Engineer: The target is a BrnT family toxin from a Terriglobia bacterium.

Target sequence: MNFDWDDANRKHVARHAIGQEEAEDALLIEPSEFELQDHDREDRGLCFGRSRRGRLLTVFYTVRRGKTRVVTAYDMTKEQQLLYFEGQ

Starting nanobody, numbered sequentially along the chain: QVQLQESGGGLVQAGGSLRLSCAASGRLFSAFSMGWFRQAPGKEREFVAAVSGADGRTYNADSVKGRFTISRDNAKNTVSLQMNSLKPEDTAVYYCAAGFEVYDDSSEYDYWGQGTQVTVSS

Predicted starting complex, target first:
């Protein structure tokens, strides 16, 4: 998976105290992914996943020309954790 | 896929109140940030209010602060807009939207409802 990081999205996830590696992990380790939607934009998606240290994350991302861009990420709410574990 | 449907629009006298509701389909509702926008004839779609999927924090446009309150109910898959002290300038079609974050720019939202008409008479 090829990731598209710049200062903008790196700073954006940092607002939620989430590092670049943690957001990448959530898409790679044990993701519960939902279908991407195209609304006159690049493909856009939502992923529930976890970091290598076990942090449970919700990640919103886009895919363009084979590159994955994390748009935002935050810790799963309690409700989101239930959805994640149901999909495992 | 998220599908959104607004309800609760209608005709109301200036100074009155109205409550809009947006029903969302799908079990992912709680992950999305939700917003209300409005569009009067011949005008661009304008931000009204939003609530974050990340932390539940709410945001209002300056023109509606103190009068409109957005809320969400994740158990019922709904977002609502309580509109008090309505003015003729609030007359518009109101749209529910879902996106990755809170944005005041309508082009950033991914899913939209069909809209509900609110008309405030003087």
């Amino acid at each position: 998976m090829n990731f598209d990081w710049d200062d903008a999205n790196r700073k954006h996830v940092a607002r939620h105290a989430i590092g670049q590696e943690e957001a990448e992990d959530a898409l790679l380790i044990e993701p519960s992914e939902f279908e991407l939607q195209d609304h006159d934009r690049e493909d856009r998606g939502l992923c529930f996943g976890r970091s290598r240290r076990g942090r449970l994350l919700t990640v919103f991302y886009t895919v363009r020309r084979g590159k994955t861009r994390v748009v935002t990420a935050y810790d799963m709410t309690k409700e989101q954790q239930l959805l994640y574990f149901e999909g495992q | 896929q998220v599908q959104l449907q607004e309800s609760g629009g209608g005709l109301v006298q200036a100074g009155g109140s109205l409550r809009l509701s947006c029903a969302a389909s799908g079990r992912l509702f709680s992950a999305f940030s939700m917003g209300w926008f409005r569009q009067a004839p011949g005008k661009e779609r304008e931000f009204v209010a939003a609530v974050s999927g990340a932390d539940g924090r709410t945001y209002n446009a300056d023109s509606v602060k103190g009068r409109f309150t957005i809320s969400r109910d994740n158990a019922k898959n709904t977002v609502s807009l309580q509109m008090n002290s309505l003015k003729p300038e609030d007359t518009a079609v109101y749209y529910c939207a879902a996106g990755f974050e809170v944005y005041d720019d309508s082009s950033e939202y991914d899913y939209w409802g069909q809209g509900t008409q609110v008309t405030v008479s003087s």

Analyst: Every structure here, and every rise, fall or lack of change in binding, is computed rather than measured.

Engineer: In what direction, if any, would G53D+E101I move predicted binding?

Analyst: Sharply downward, so the starting design remains the incumbent. In the nanobody's CDR3, E101 hydrogen-bonds to target H12 and T72, which an isoleucine side chain cannot do. G53, in CDR2, grazes target Y74 and Q80, where aspartate adds bulk and charge. The mutant cannot be placed reliably on the target, and either substitution could be responsible.

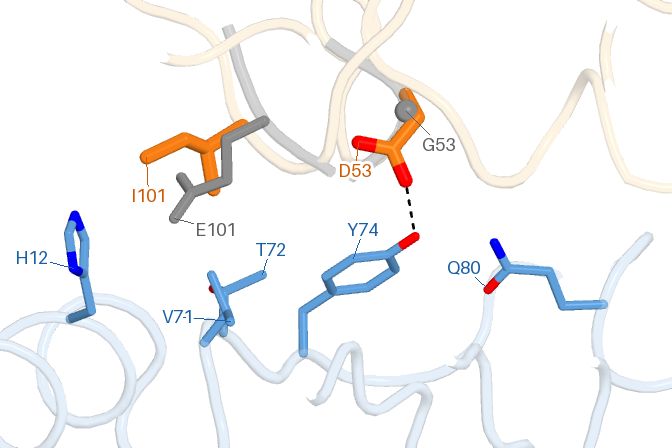
E101I and G53D near target H12, T72, Y74 and Q80, with old side chains gray, new ones orange and target residues blue. Here and below, any dashes link polar atoms that lie close in one sampled model; the text goes by what most predictions agree on, which may be fewer bonds.

Engineer: Explain how A54I+E101G changes binding.

Analyst: It is predicted to erode binding severely, and the mutant is dropped. The small A54 in CDR2 rests against target Y74, where isoleucine may be too bulky, while glycine removes the hydrogen-bonding side chain at 101. Again, no dependable complex emerges to separate the two effects.

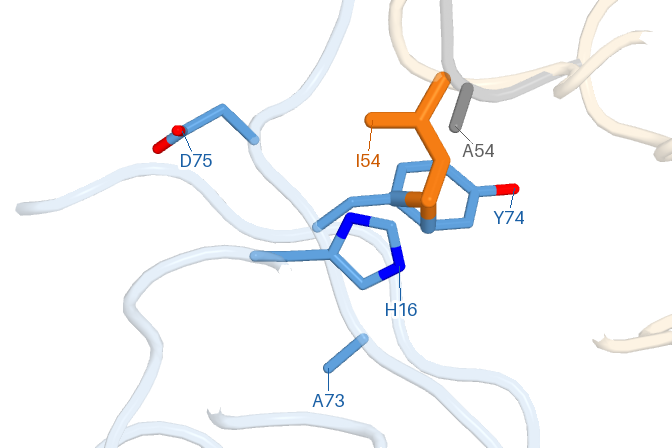
A54I with target H16, A73, Y74 and D75.

Engineer: Does S30V+F32Y favour binding or disfavour it?

Analyst: It favours predicted binding strongly, and this mutant becomes the incumbent. Both positions are in CDR1. Valine keeps the backbone hydrogen bond that S30 makes to target Q80. Tyrosine preserves the ring's contact with target F60 and adds packing against target L46 and a hydrogen bond to target E35. Elsewhere, binder A31 now meets target Q80, and framework N74 meets target E79. A snugger fit of the loop may explain the gain, though neither substitution can claim it alone.

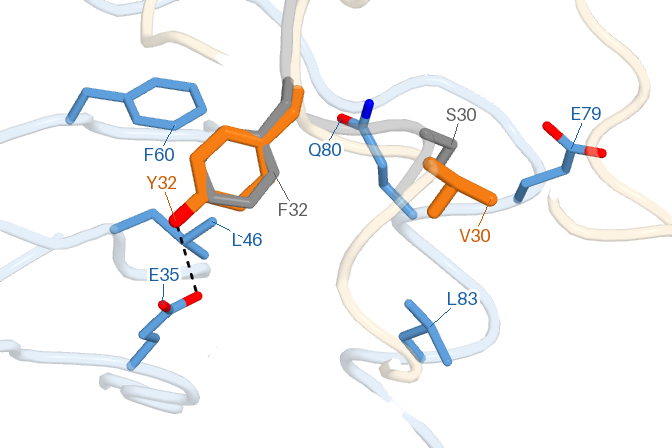
F32Y and S30V with target E35, L46, F60, E79, Q80 and L83.

Engineer: Does F100P+D104E leave binding unchanged?

Analyst: Yes, about unchanged in the predictions, so the incumbent stays. In CDR3, F100 lies against target R44, G45, F60 and V71, and proline keeps only the hydrophobic F60 and V71. Position 104 has no lasting contact as either acid. Binder V30 gains contact with target E79, while binder L28 and Y32 lose theirs with target E35. The large ring at 100 appears dispensable.

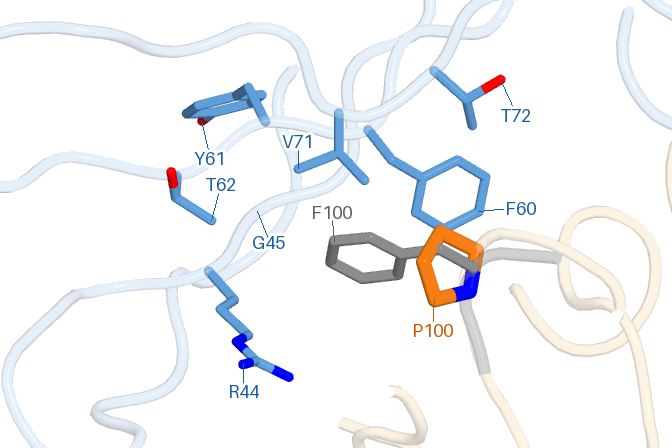
F100P with target R44, G45, F60 and V71.

Engineer: Evaluate F100D+E101L: better binder, worse binder, or equivalent?

Analyst: A much worse binder by prediction, and it is not kept. Aspartate at 100 retains only target F60 and puts a charge beside a hydrophobic patch. Leucine at 101 still touches target T72 but loses the glutamate's hydrogen bonds to target H12, H16 and T72. The pair probably has its chemistry backwards, polar where the target is greasy and greasy where it is polar.

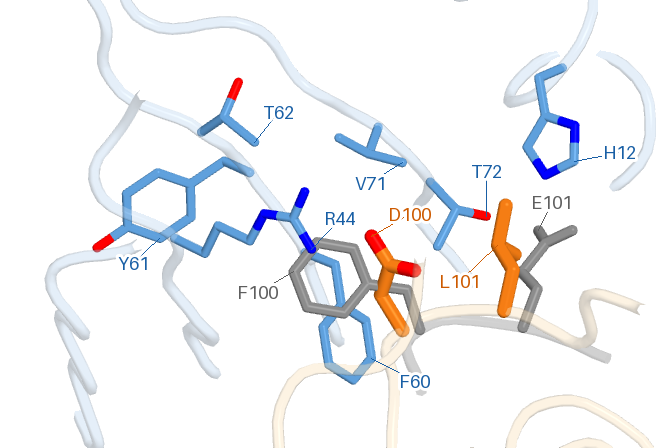
F100D and E101L with target H12, R44, F60, V71 and T72.

Engineer: Which way, if at all, would V30Q+F100W move binding?

Analyst: Far downward in the model, so the incumbent holds. Glutamine at 30 keeps the backbone bond to target Q80, adds a bond to that residue's backbone, and lies along target E79, Q80 and L83. Tryptophan at 100 exchanges target G45 for T62, and binder A31 loses target Q80. The contacts do not explain so large a fall, although both larger side chains might strain the fit.

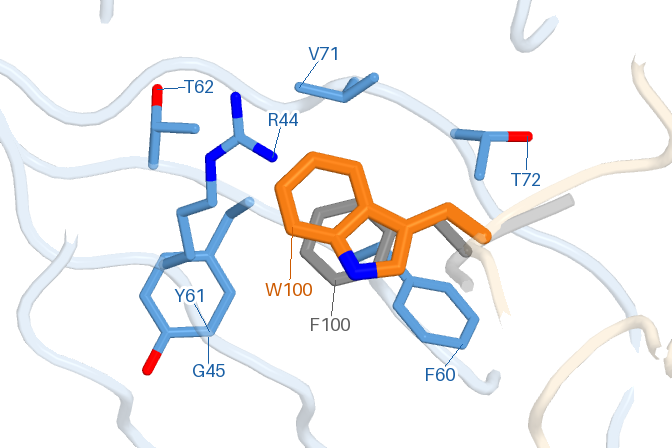
F100W with target R44, G45, F60, T62 and V71.

Engineer: Briefly, how does V30D+A54I change binding?

Analyst: It badly erodes predicted binding and is discarded. No trustworthy binding arrangement is found, so the reasons are inferred. Aspartate at 30 would bring a negative charge near target E79, and isoleucine at 54 may crowd target Y74. A54I has now appeared in two poor mutants, but never alone.

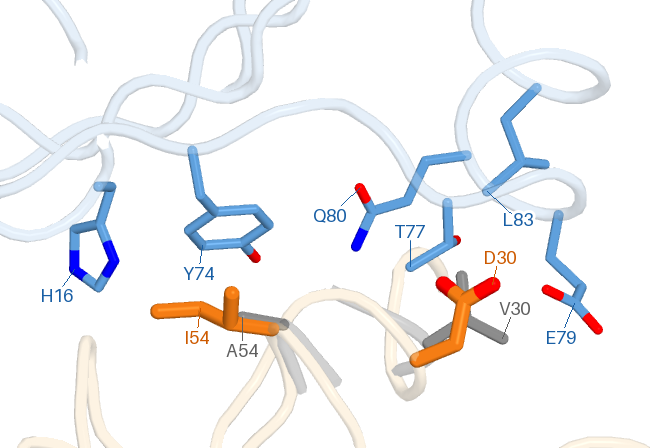
V30D and A54I with target Y74, E79, Q80 and L83.

Engineer: Is binding favoured or disfavoured by G53R+D110H?

Analyst: Heavily disfavoured, according to the prediction, and the incumbent stands. G53 only skims target Y74, T77 and Q80, where a long arginine may not fit. In CDR3, histidine replaces the aspartate that forms a salt bridge with target R44. The mutant's position on the target is too uncertain to say which matters more.

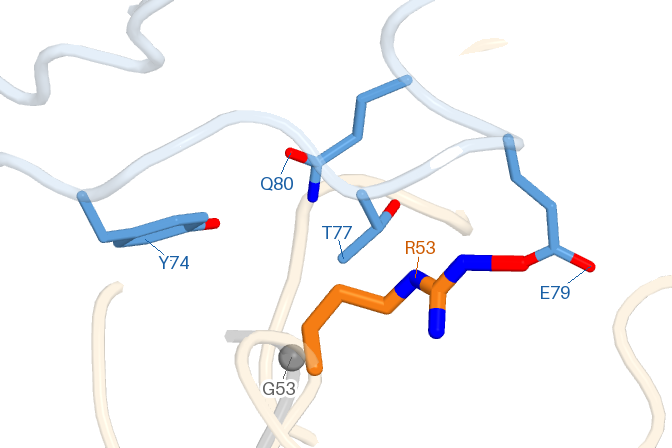
G53R with target Y74, T77, E79 and Q80.

Engineer: Does binding stay the same with V30G+E101P?

Analyst: No, computed binding goes down steeply, and neither substitution is kept. Glycine at 30 loses the backbone bond to target Q80. Proline at 101 touches target F60 and T72 but gives up the hydrogen bonds to target H12, H16 and T72. Binder A31 and N74 also let go of target Q80 and E79, respectively. New contacts from binder S107 and D110 apparently cannot compensate.

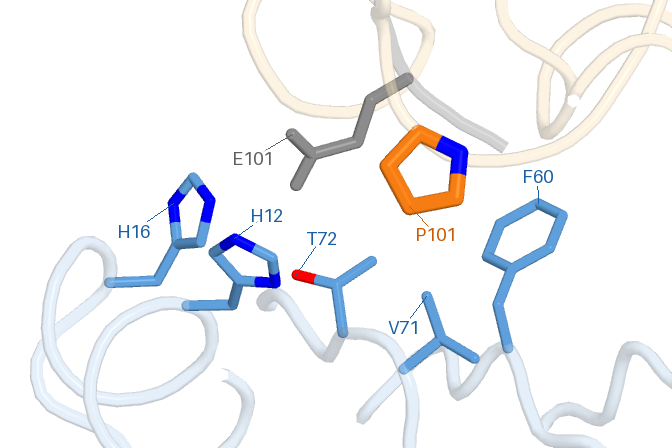
E101P with target H12, H16, F60 and T72.

Engineer: Evaluate F100P+D110Y: better, worse, or equivalent?

Analyst: A better binder in the predictions, and the new incumbent. Proline again holds target F60 and V71. Tyrosine at 110 trades the salt bridge for packing against target R44, plausibly because an aromatic ring lies well along an arginine. The gain comes despite lost hydrogen bonds from binder Q1 to target E35 and from binder Y111 to target Q37. F100P with D104E is about neutral, which points toward the tyrosine, though it may depend on the proline.

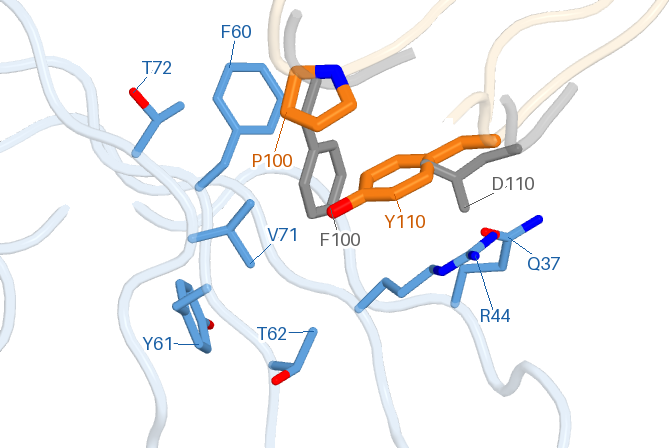
F100P and D110Y with target Q37, R44, F60 and V71.

Engineer: In what direction, if any, would P100F+Y103G move binding?

Analyst: Steeply downward, as modelled, so P100 and Y103 stay. Phenylalanine regains target R44 and G45, and glycine removes a CDR3 tyrosine that only brushes target V71. These contacts do not account for the loss. Perhaps Y103 supports the loop's shape, or F100 suits the interface less once Y110 is present.

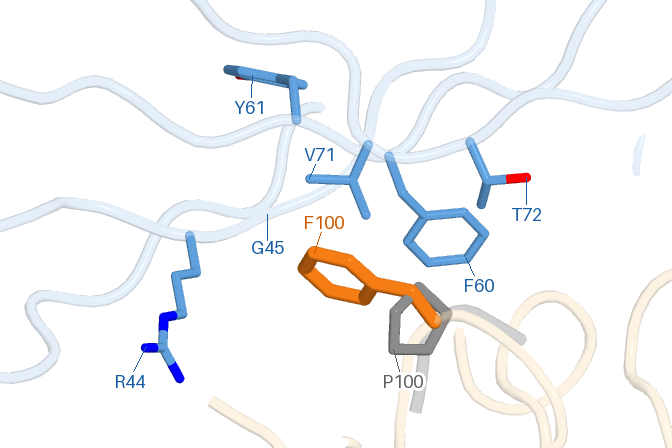
P100F with target R44, G45, F60 and V71.

Engineer: What does S33A+E101D do to binding?

Analyst: It boosts predicted binding, and this mutant takes over as incumbent. Position 33 in CDR1 has no persistent target contact before or after. Aspartate at 101 keeps the glutamate's hydrogen bonds to target H12, H16 and T72, while binder Y32 gains target L36 and binder Y103 gains target H12. The shorter acid may draw the loop closer, but an indirect effect of alanine is also possible.

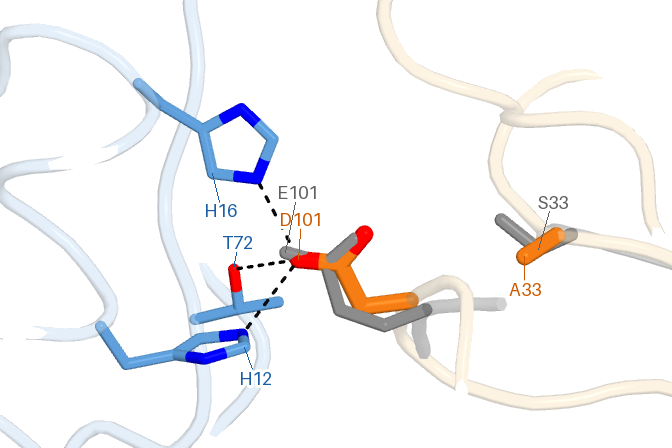
E101D and S33A with target H12, H16 and T72.

Engineer: Does A31G+Y111S favour binding or disfavour it?

Analyst: It disfavours binding in the model and is set aside. In CDR1, glycine keeps the backbone bond to target Y74 but loses the alanine's contacts with target L46, F48 and Q80. Binder L28 also loses target F48. In CDR3, Y111 lies against target Q37 and bonds to its backbone, whereas serine merely grazes target D38. Both substitutions remove packing surface, which probably explains the decline.

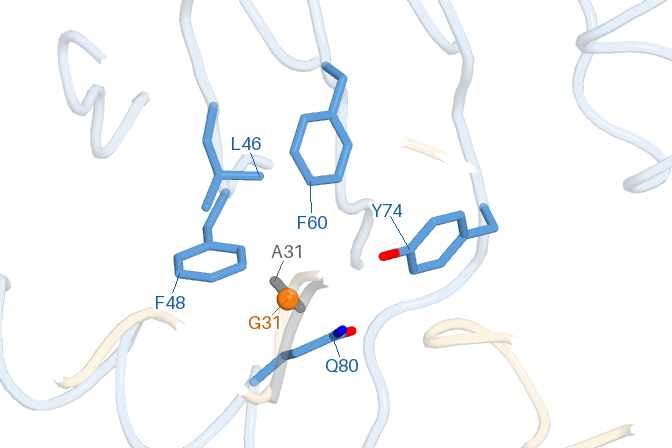
A31G with target L46, F48, Y74 and Q80.

Engineer: Does A54Q+P100Q leave binding unchanged?

Analyst: No, predicted binding goes down a long way, and the incumbent remains. Glutamine at 54 still touches target Y74 and adds a hydrogen bond to target H16. Glutamine at 100 still meets target F60 and V71, though now with a polar side chain. Meanwhile, binder D101 loses its bond to target H16 and all contact with target T72. The new bond may come at the expense of a more valuable network.

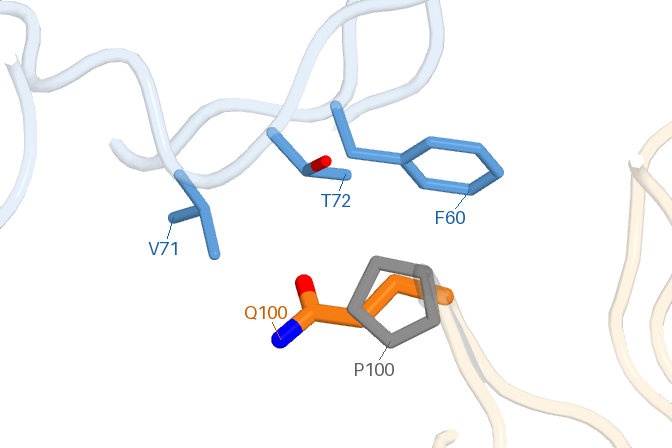
P100Q with target F60, V71 and T72.

Engineer: Is G53P+D101R a better binder, a worse one, or equivalent?

Analyst: Worse, by prediction, so it is not carried forward. Proline at 53 touches target Y74 but loses the backbone bond that glycine makes to target Q80 in the incumbent. Arginine at 101 still bonds to target H12, but no longer to H16 or T72, suggesting that a long, positive side chain is an incomplete substitute for the acid. Binder A31, Y103 and Y111 lose contacts too.

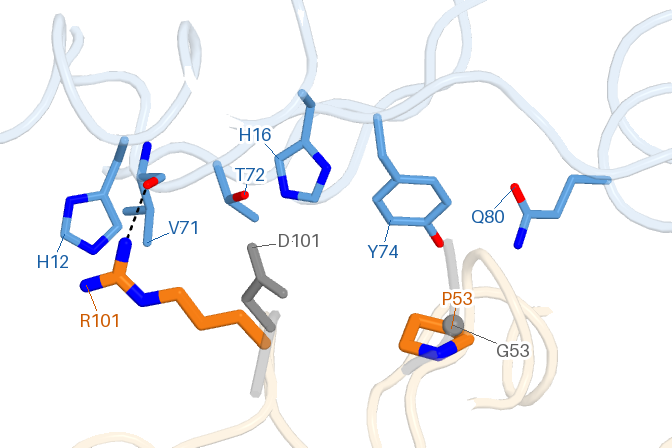
D101R and G53P with target H12, H16, T72, Y74 and Q80.

Engineer: Which way, if at all, would R27P+G53S move binding?

Analyst: Neither way. Predicted binding stays roughly put, and so does the incumbent. In CDR1, proline at 27 gives up most of the arginine's contact with target L83. Serine at 53 keeps the backbone bond to target Q80 and adds a hydrogen bond to target Y74, while binder L28 loses target F48 and binder A31 loses target Q80. Gains and losses may cancel, and a small side chain seems tolerable at 53.

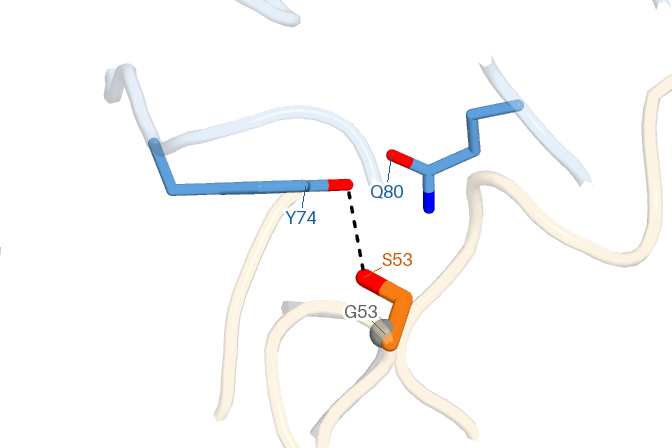
G53S with target Y74 and Q80.

Engineer: Explain briefly how P100L+D101F changes binding.

Analyst: It is expected to erode binding severely, and the mutant is dropped. No credible complex is obtained. Leucine could in principle suit target F60 and V71, but phenylalanine cannot supply the aspartate's hydrogen bonds to target H12, H16 and T72. That makes 101 the likelier cause, though losing proline's rigidity could also matter.

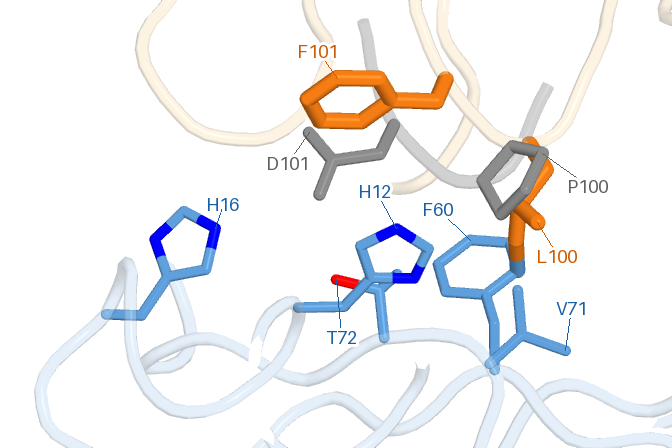
P100L and D101F with target H12, H16, F60, V71 and T72.

Engineer: Is binding favoured or disfavoured by A31L+Y103F?

Analyst: Strongly disfavoured in the predictions, so the incumbent stays. Leucine at 31 keeps the alanine's partners, but the nanobody shifts on the target. Binder L28 loses target L46 and F48, and binder V30 loses target E79. Without its hydroxyl, residue 103 loses its hydrogen bond and packing with target H12 and meets target R15 instead. Binder D101 and V102 gain contacts, apparently to little benefit. Leucine may overfill the space, though the missing hydroxyl could contribute.

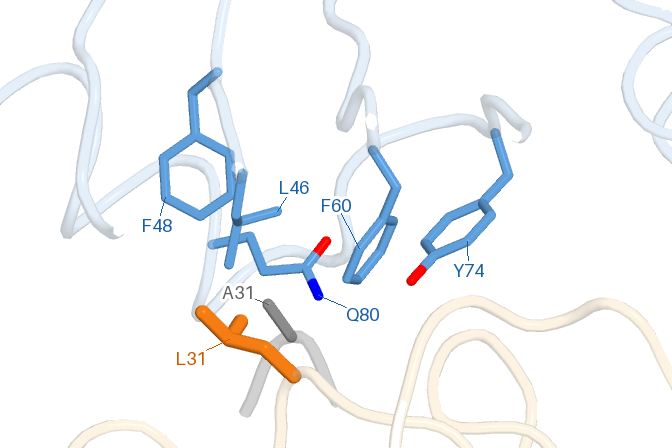
A31L with target L46, F48, Y74 and Q80.

Engineer: Which design is best overall?

Analyst: The one carrying S30V+F32Y+S33A+F100P+E101D+D110Y. It is predicted to bind far better than the starting nanobody, and its interface is modelled with confidence.

Final sequence: QVQLQESGGGLVQAGGSLRLSCAASGRLFVAYAMGWFRQAPGKEREFVAAVSGADGRTYNADSVKGRFTISRDNAKNTVSLQMNSLKPEDTAVYYCAAGPDVYDDSSEYYYWGQGTQVTVSS

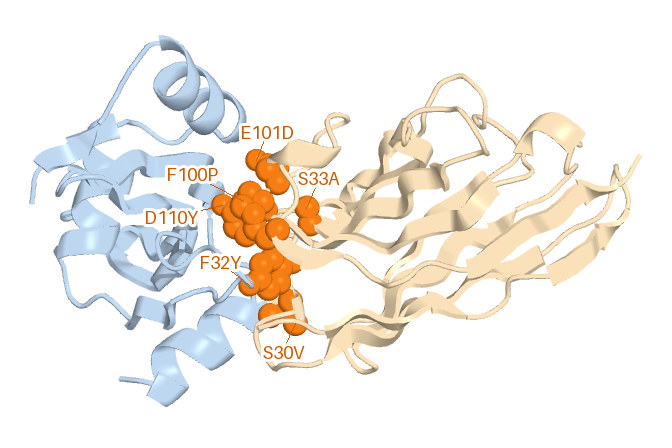
The final complex, with the target pale blue, the binder pale orange and side chains that differ from the start as orange spheres.

Engineer: What does this target want from a binder?

Analyst: The predictions favour hydrophobic packing beside a polar anchor. In CDR1, L28, A31 and Y32 cover the target's F34, L36, L46, F48 and F60, with alanine apparently the best size tried at 31. The backbones of binder V30 and A31 bond to target Q80 and Y74. In CDR2, small residues are favoured, with glycine or serine at 53 and alanine at 54.

In CDR3, the predictions favour a nonpolar residue at 100, such as proline, against target F60 and V71. Next to it they favour an acid at 101, aspartate in the best design, bonding to target H12, H16 and T72. Tyrosines at 103, 110 and 111 engage target H12, R44 and Q37, respectively.

Since the substitutions come in pairs, the warnings are inferences. The predictions argue against removing the acid at 101, placing polar side chains or tryptophan at 100, adding bulk at 31, 53 or 54, putting an acid at 30 near target E79, and stripping side chains from 31, 103 or 111.